# Nanobody mutations against an Actinomycetes PIN domain-containing protein

Target sequence: MARRVKGRNTPPEAAFPTPLFVLDAQPFSLLGEDDPRIVARIAVARQEGFVPAISAVTLAEVRRAGEVGRRLAWQRSCLTVVPASEEVADLAARLLEDAGLDGHECVVGALVVATAAIGSGPAKVTSSDASHVPKLIAAAKLRRASPLGWVPI

Starting nanobody, numbered sequentially: EVQLVESGGGLVKPGGSLRLSCAASGRTFGIAPMAWFRQAPGKEREFVSAISWSGGTLYADSVKGRFTISRDNAKNSLYLQMNSLRAEDTAVYYCAADKFIPRGGFDQGGMYWGQGTLVTVSS

Here is the predicted structure of the unmutated complex.
């Protein structure tokens, strides 16, 4: 089947139905380390019809030198990088309020969850954060008809 | 462009062994993660095993201890050694490689798939 390639590298619109498999910083770091756990998670996600993605803010969080850094640069080019648009940021703020989370340390997690939650299709977030991310996902589920899941790593 | 061709399938009795091979061609093979999936008749395709570029491996619980994935990057080849085969291992086995599409944007490309090789485990 023909590959879907657009002539420009245009980010998805806010209501885009594409199923997303969103990695936070820790799973993205594991890609740079060539860790088979995240390799397998991505293979399964793709087979299930999900598009692996990161928030653009994850690029600011994860910096590595040497071979790991070179691998992350390649993998960035192979993933969907979703901008932290005004709409995503507004949703992140609402999720923080709804979850009763406050403070700068929760903002990035909220942006990652909002990235997964902003579209109309099913989505998953893979994360090692068992404290804040599940609360943010619970808040986002109340605003959505489509499934939103957490995939621990 | 990457093409994947599986071989090594066949009919085998329970407890037997088979070795599957996947020959890959194309510019991106050496940096792509690779995996085996399988699909039994009437079932959805399921994950079997994955291998990272540097050789790290992961297995589905149903095959751990019986199956071994390996790769030879110099030969652009992926292998699956299947031991202690059971009737429930009967399936078409597919080799898969992650696509490398620089600057692909929101149309990420997905995976390259082979045509599959049939493994039948029957008395």
């Amino acid at each position: 089947m023909a590959r879907r390639v657009k002539g420009r590298n245009t980010p998805p619109e806010a209501a885009f139905p594409t199923p997303l498999f969103v990695l936070d910083a820790q799973p993205f770091s594991l890609l740079g380390e060539d860790d088979p756990r995240i390799v397998a998670r991505i293979a399964v996600a793709r087979q299930e019809g999900f598009v692996p993605a990161i928030s653009a803010v994850t690029l600011a969080e994860v910096r590595r030198a040497g071979e790991v850094g070179r691998r992350l640069a390649w993998q960035r080019s192979c993933l969907t990088v979703v901008p932290a648009s005004e709409e995503v940021a507004d949703l992140a703020a609402r999720l923080l309020e709804d979850a009763g989370l406050d403070g700068h340390e929760c903002v990035v997690g909220a942006l990652v969850v909002a990235t997964a939650a902003i579209g109309s299709g099913p989505a998953k977030v893979t994360s090692s954060d068992a404290s804040h991310v599940p609360k943010l996902i619970a808040a986002a589920k109340l605003r959505r008809a489509s499934p939103l899941g957490w995939v621990p790593i | 462009e990457v093409q994947l061709v599986e071989s090594g399938g066949g009919l085998v009795k329970p407890g037997g062994s088979l070795r599957l091979s996947c020959a890959a061609s194309g510019r991106t093979f050496g940096i792509a993660p690779m995996a085996w999936f399988r699909q039994a008749p009437g079932k959805e395709r399921e994950f079997v095993s994955a291998i990272s570029w540097s050789g790290g491996t992961l297995y589905a619980d149903s095959v751990k201890g019986r199956f071994t994935i390996s790769r030879d990057n110099a030969k652009n080849s992926l292998y699956l050694q299947m031991n202690s085969l059971r009737a429930e291992d009967t399936a078409v086995y597919y080799c898969a490689a992650d696509k490398f599409i620089p600057r692909g944007g929101f149309d990420q490309g997905g995976m390259y798939w082979g045509q599959g090789t049939l493994v039948t485990v029957s008395s």

All structures and binding effects here are computational predictions, not experimental measurements.

## 1. p.Ala50Ser

Binder Ala50, in CDR2, rests against target Ala40. What does adding a hydroxyl do?

Prediction: The mutant ranks far lower than the parent sequence and has no reliable pose. This nonpolar spot on a target helix probably accommodates a polar group poorly.

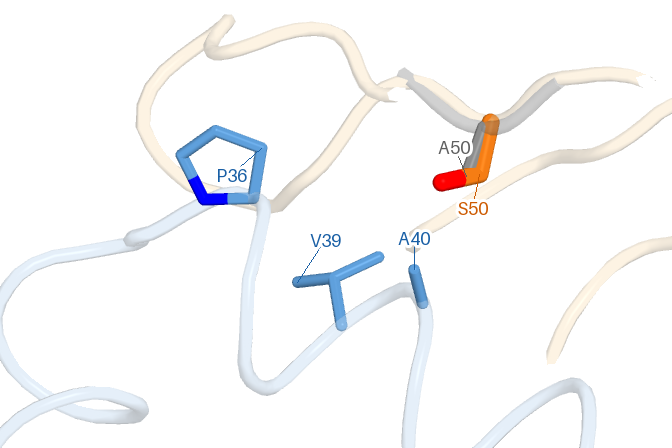
Mutation p.Ala50Ser on the parent pose near target Val39 and Ala40, with the old side chain gray, the new one orange and target residues blue. Throughout, dashed lines are the polar contacts of just the one model drawn; some don't hold up in repeat predictions, and the text doesn't count them.

## 2. p.Asp98Ala

In CDR3, binder Asp98 lies against target Arg46 and forms a salt bridge with it. Can alanine stand in?

Prediction: Predicted binding is greatly reduced, and the binder's placement becomes uncertain. Loss of the charge pair is the likely cause.

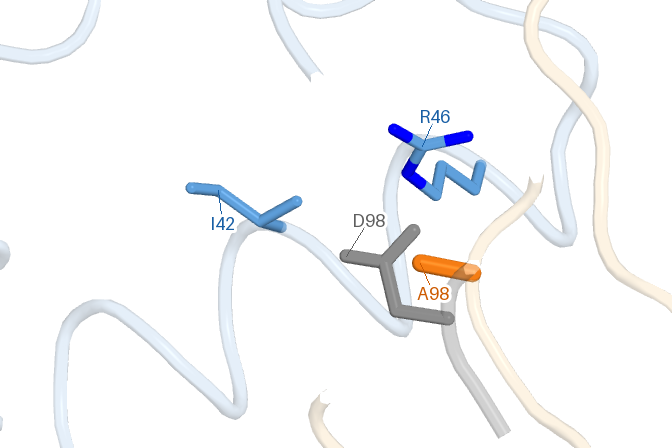
Mutation p.Asp98Ala beside target Ile42 and Arg46.

## 3. p.Asp98Arg

What if binder Asp98, the partner of target Arg46, becomes arginine instead?

Prediction: This mutant scores far below the parent sequence, with no dependable pose. Like charges may repel, and both replacements suggest that Arg46 needs an acidic partner.

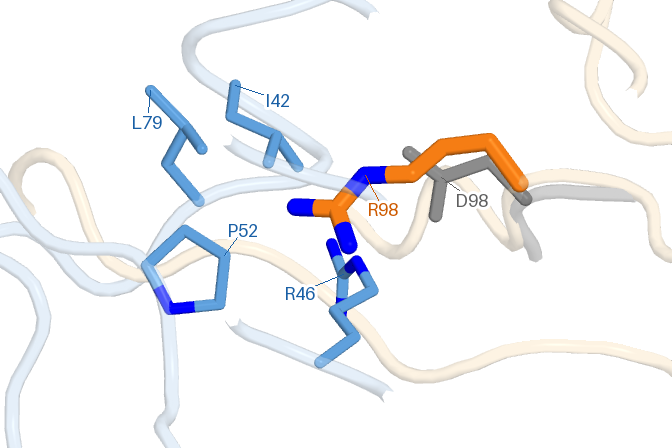
Mutation p.Asp98Arg on the parent pose, near target Ile42, Arg46 and Leu79.

## 4. p.Phe106Gly

Binder Phe106, in CDR3, contacts target Phe16. What follows from removing its side chain?

Prediction: The mutant ranks higher and becomes the parent sequence. Gly106 makes no lasting target contact, but the pose shifts, bringing binder Trp53 against target Arg71 and binder Leu58 against target Pro36. A smaller, more flexible residue may let the binder settle more comfortably.

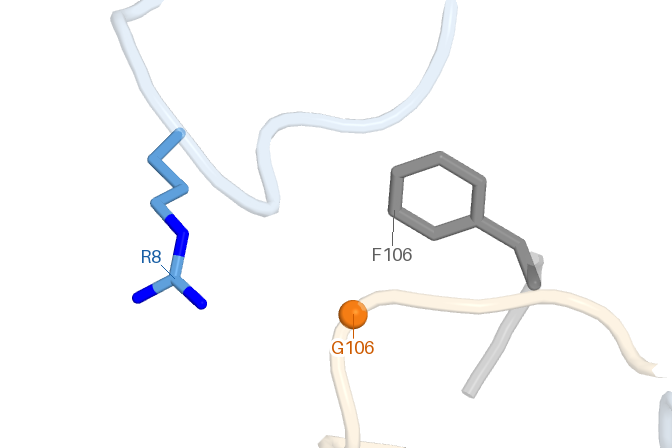
Mutation p.Phe106Gly near target Arg8, with the old binder laid onto the new pose.

## 5. p.Pro33Phe + p.Arg103Phe

Binder Pro33, in CDR1, touches target Val39. Binder Arg103, in CDR3, hydrogen-bonds to the backbone of target Arg76, Ser77 and Leu79, while sitting near Arg76's like charge. How do two phenylalanines fare?

Prediction: They score far below the parent sequence, leaving no trustworthy pose. Crowding at 33 or lost hydrogen bonds at 103 could be responsible; the pair cannot tell us which.

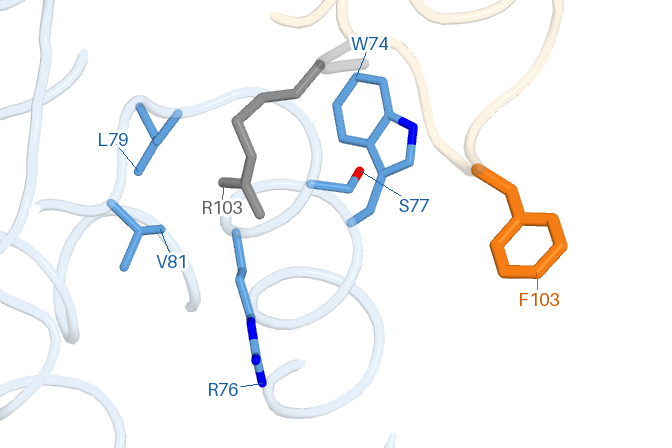
Mutation p.Arg103Phe on the parent pose, near target Arg76, Ser77 and Leu79.

## 6. p.Ser52Tyr

In CDR2, binder Ser52 hydrogen-bonds to the side chain and backbone of target Asp34. Does tyrosine suit this position?

Prediction: Predicted binding is sharply reduced, and no convincing pose emerges. The ring probably crowds the site and carries the hydroxyl too far out.

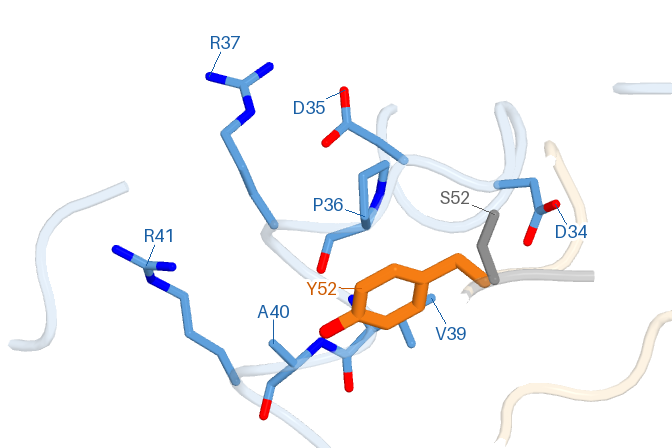
Mutation p.Ser52Tyr on the parent pose, near target Asp34, Pro36 and Val39.

## 7. p.Arg103Pro

Binder Arg103 reaches the backbone of target Arg76 and Leu79 with its side chain, and pairs backbone to backbone with target Ser77. What does proline do here?

Prediction: The mutant ranks lower. Pro103 leans on Ser77 without those hydrogen bonds, the pose shifts, and binder Pro102 leaves target Cys78. Proline's lack of hydrogen-bond donors likely explains the drop.

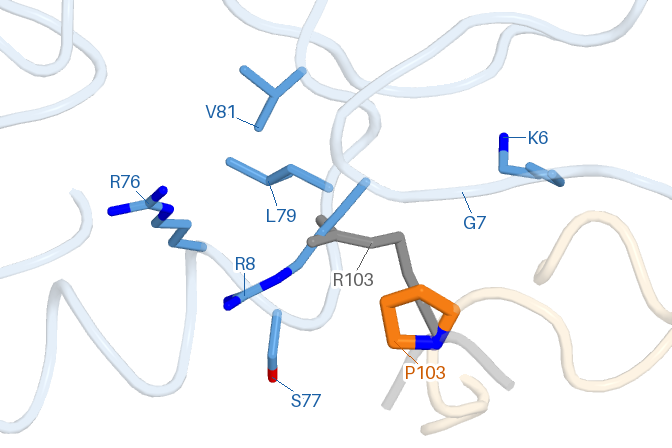
Mutation p.Arg103Pro with target Arg76, Ser77, Leu79 and Val81.

## 8. p.Ser52Thr + p.Phe100Leu

Binder Ser52 hydrogen-bonds to target Asp34, while binder Phe100, in CDR3, contacts target Gln75 and Cys78. What comes of enlarging one and trimming the other?

Prediction: Predicted binding is improved, and both mutations enter the parent sequence. Thr52 loses the bond to Asp34's backbone but keeps the one to its side chain, and adds packing against target Pro36 and Val39, plausibly through its methyl group. Leu100 only grazes target Trp74, Gln75 and Cys78. This comparison cannot divide the credit.

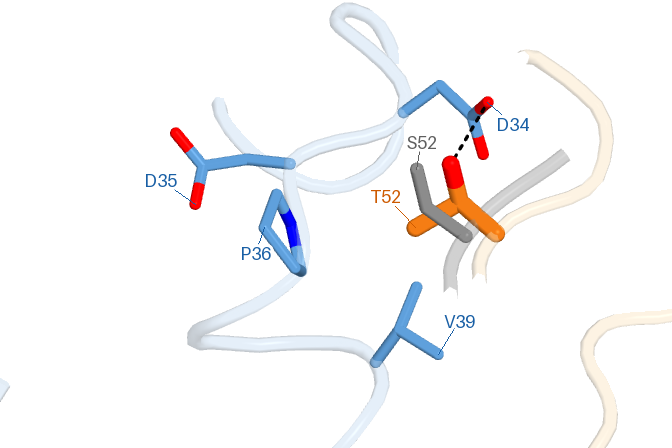
Mutation p.Ser52Thr with target Asp34, Pro36 and Val39.

## 9. p.Leu100Phe

Binder Leu100 brushes target Trp74, Gln75 and Cys78. What if phenylalanine returns while Thr52 stays?

Prediction: The mutant scores below the parent sequence, although Phe100 packs against Trp74 and Cys78. Leucine is therefore preferred in this background, for reasons the contacts do not explain.

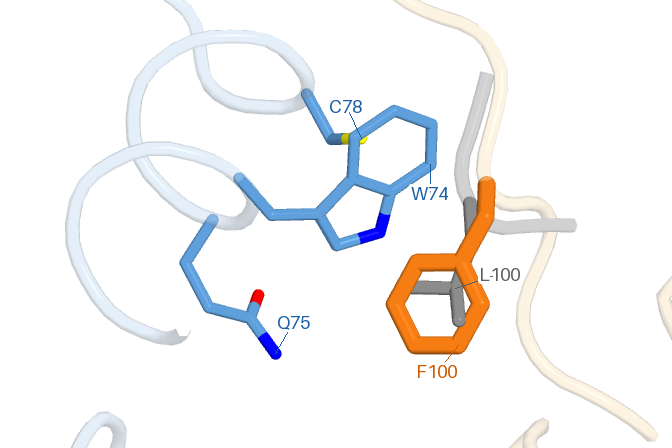
Mutation p.Leu100Phe with target Trp74, Gln75 and Cys78.

## 10. p.Pro102Val + p.Gly109Gln

Within CDR3, binder Pro102 rests on target Trp74, and binder Gly109 skims target Arg46. How does replacing both turn out?

Prediction: The pair ranks far lower. Gln109 reaches target Val51, but Val102 hardly meets Trp74. Binder Leu58 also leaves target Pro36, and binder Arg103 loses its backbone bond to target Ser77. Proline may help shape the loop, though neither mutation is tested alone.

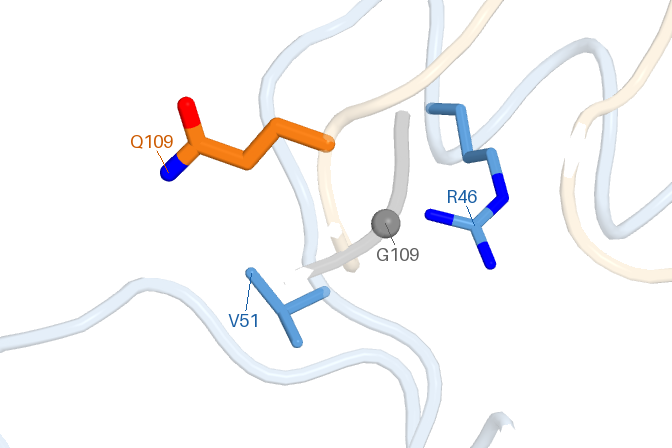
Mutation p.Gly109Gln with target Arg46 and Val51.

## 11. p.Thr52His

Binder Thr52 hydrogen-bonds to target Asp34 and nestles against target Pro36 and Val39. Can histidine fill that role?

Prediction: Predicted binding is greatly reduced. The binder adopts a different pose, in which His52 has no consistent target contact. As with tyrosine, the ring seems too bulky.

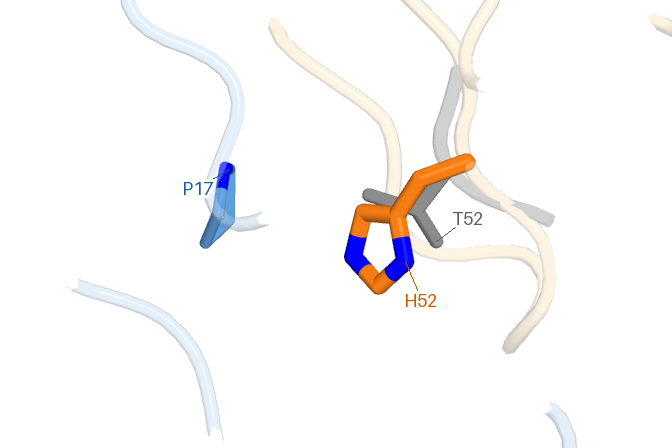
Mutation p.Thr52His near target Pro17, with the old binder laid onto the new pose.

## 12. p.Ile101Thr + p.Gly109Arg

In CDR3, binder Ile101 lightly touches target Ser77 and Cys78, as binder Gly109 does target Arg46. What do polar replacements bring?

Prediction: Predicted binding is essentially unchanged, so the parent sequence stays. Thr101 keeps the same faint contacts, and Arg109 meets target Val51. Binder Leu100 gains packing with target Cys78, while binder Phe37 loses target Val44. These changes may offset one another.

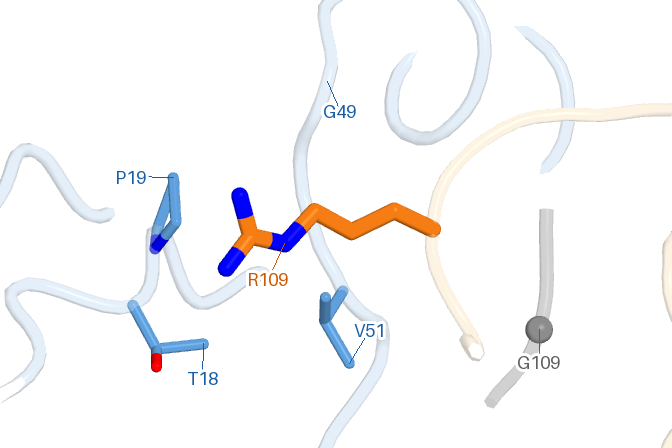
Mutation p.Gly109Arg near target Gly49 and Val51, with the old binder laid onto the new pose.

## 13. p.Pro33Thr + p.Thr52Asp

Binder Pro33 and Thr52 both contact target Val39, and Thr52 also engages target Asp34 and Pro36. How do threonine and aspartate compare?

Prediction: The mutant scores far below the parent sequence and cannot be placed reliably. Asp52 may repel target Asp34, but losing Pro33 could also contribute.

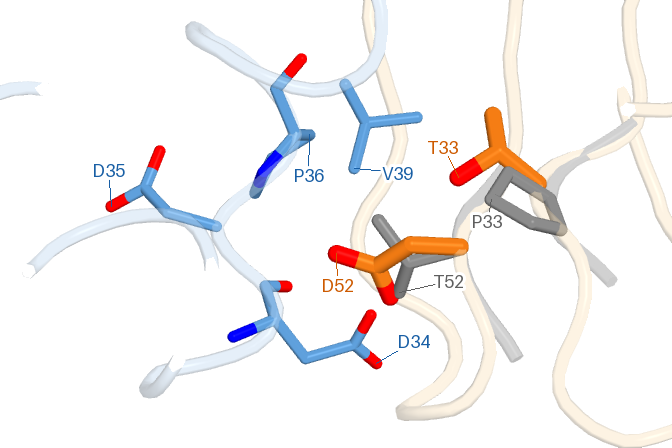
Mutations p.Pro33Thr + p.Thr52Asp on the parent pose, near target Asp34, Pro36 and Val39.

## 14. p.Leu58Tyr

Binder Leu58, in CDR2, lies against target Pro36 and Arg37. What does an aromatic ring do here?

Prediction: The mutant scores above the parent sequence and replaces it. Tyr58 keeps both contacts and adds target Ala40, although binder Phe37 loses target Val44. The broader side chain probably covers this helix more fully.

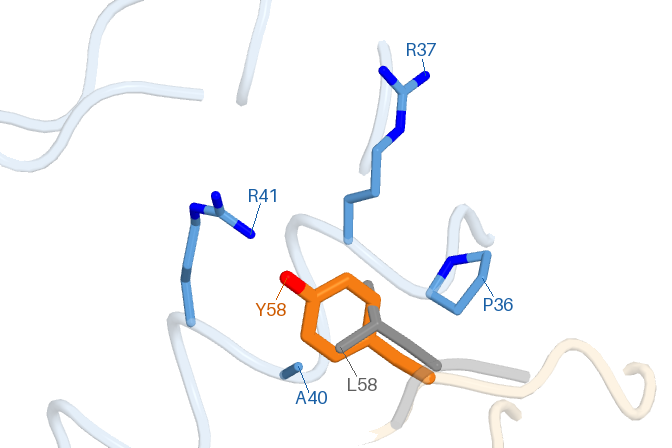
Mutation p.Leu58Tyr with target Pro36, Arg37 and Ala40.

## 15. p.Ser54Arg

Binder Ser54, in CDR2, hydrogen-bonds to target Asp34 through both its backbone and its hydroxyl. How does arginine fare?

Prediction: The mutant ranks about level and is not carried forward. Arg54 keeps the backbone bond and trades the other for a salt bridge with target Glu67, apparently an even exchange. Binder Arg103 also gains packing with target Ser77.

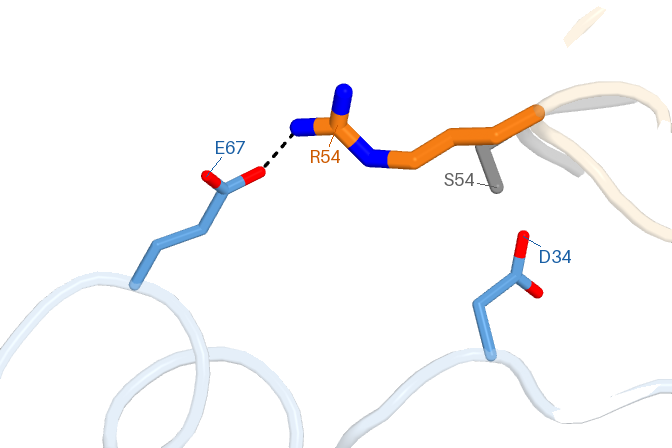
Mutation p.Ser54Arg with target Asp34 and Glu67.

## What this target wants from a binder

The best design carries p.Ser52Thr + p.Leu58Tyr + p.Phe100Leu + p.Phe106Gly. It ranks far higher than the start and has a confidently predicted interface.

Final sequence: EVQLVESGGGLVKPGGSLRLSCAASGRTFGIAPMAWFRQAPGKEREFVSAITWSGGTYYADSVKGRFTISRDNAKNSLYLQMNSLRAEDTAVYYCAADKLIPRGGGDQGGMYWGQGTLVTVSS

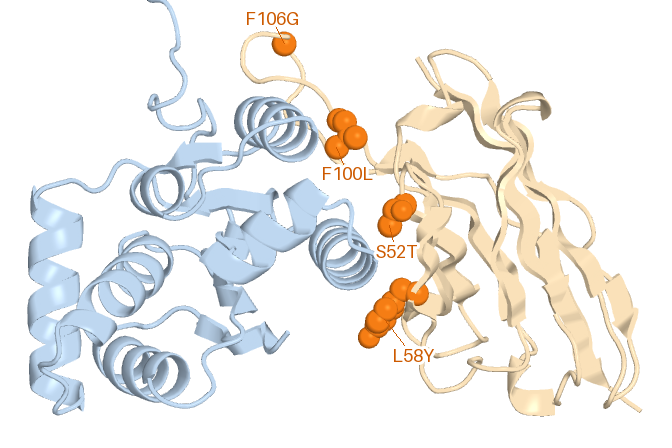
The final complex, with the target pale blue, the binder pale orange and side chains that differ from the start as orange spheres.

The predictions favor hydrogen bonds from binder positions 52–54 to target Asp34, with a small hydroxyl-bearing residue at 52. Along the adjoining target helix, they favor binder Pro33 against Val39, a small nonpolar Ala50 against Ala40, an aromatic Tyr58 across Pro36, Arg37 and Ala40, and an acidic Asp98 opposite Arg46. Binder framework residues Phe37, Arg45, Phe47 and Trp113 add packing, though none is varied here.

In CDR3, the predictions favor binder Pro102 against target Trp74, binder Arg103 donating hydrogen bonds to the target backbone, and leucine at 100 and glycine at 106 over phenylalanine. They disfavor serine at 50, bulky rings at 52, loss of the acid at 98 and proline at 103. Caution about replacing Pro33 or Pro102, or placing an acid at 52, rests only on paired mutations.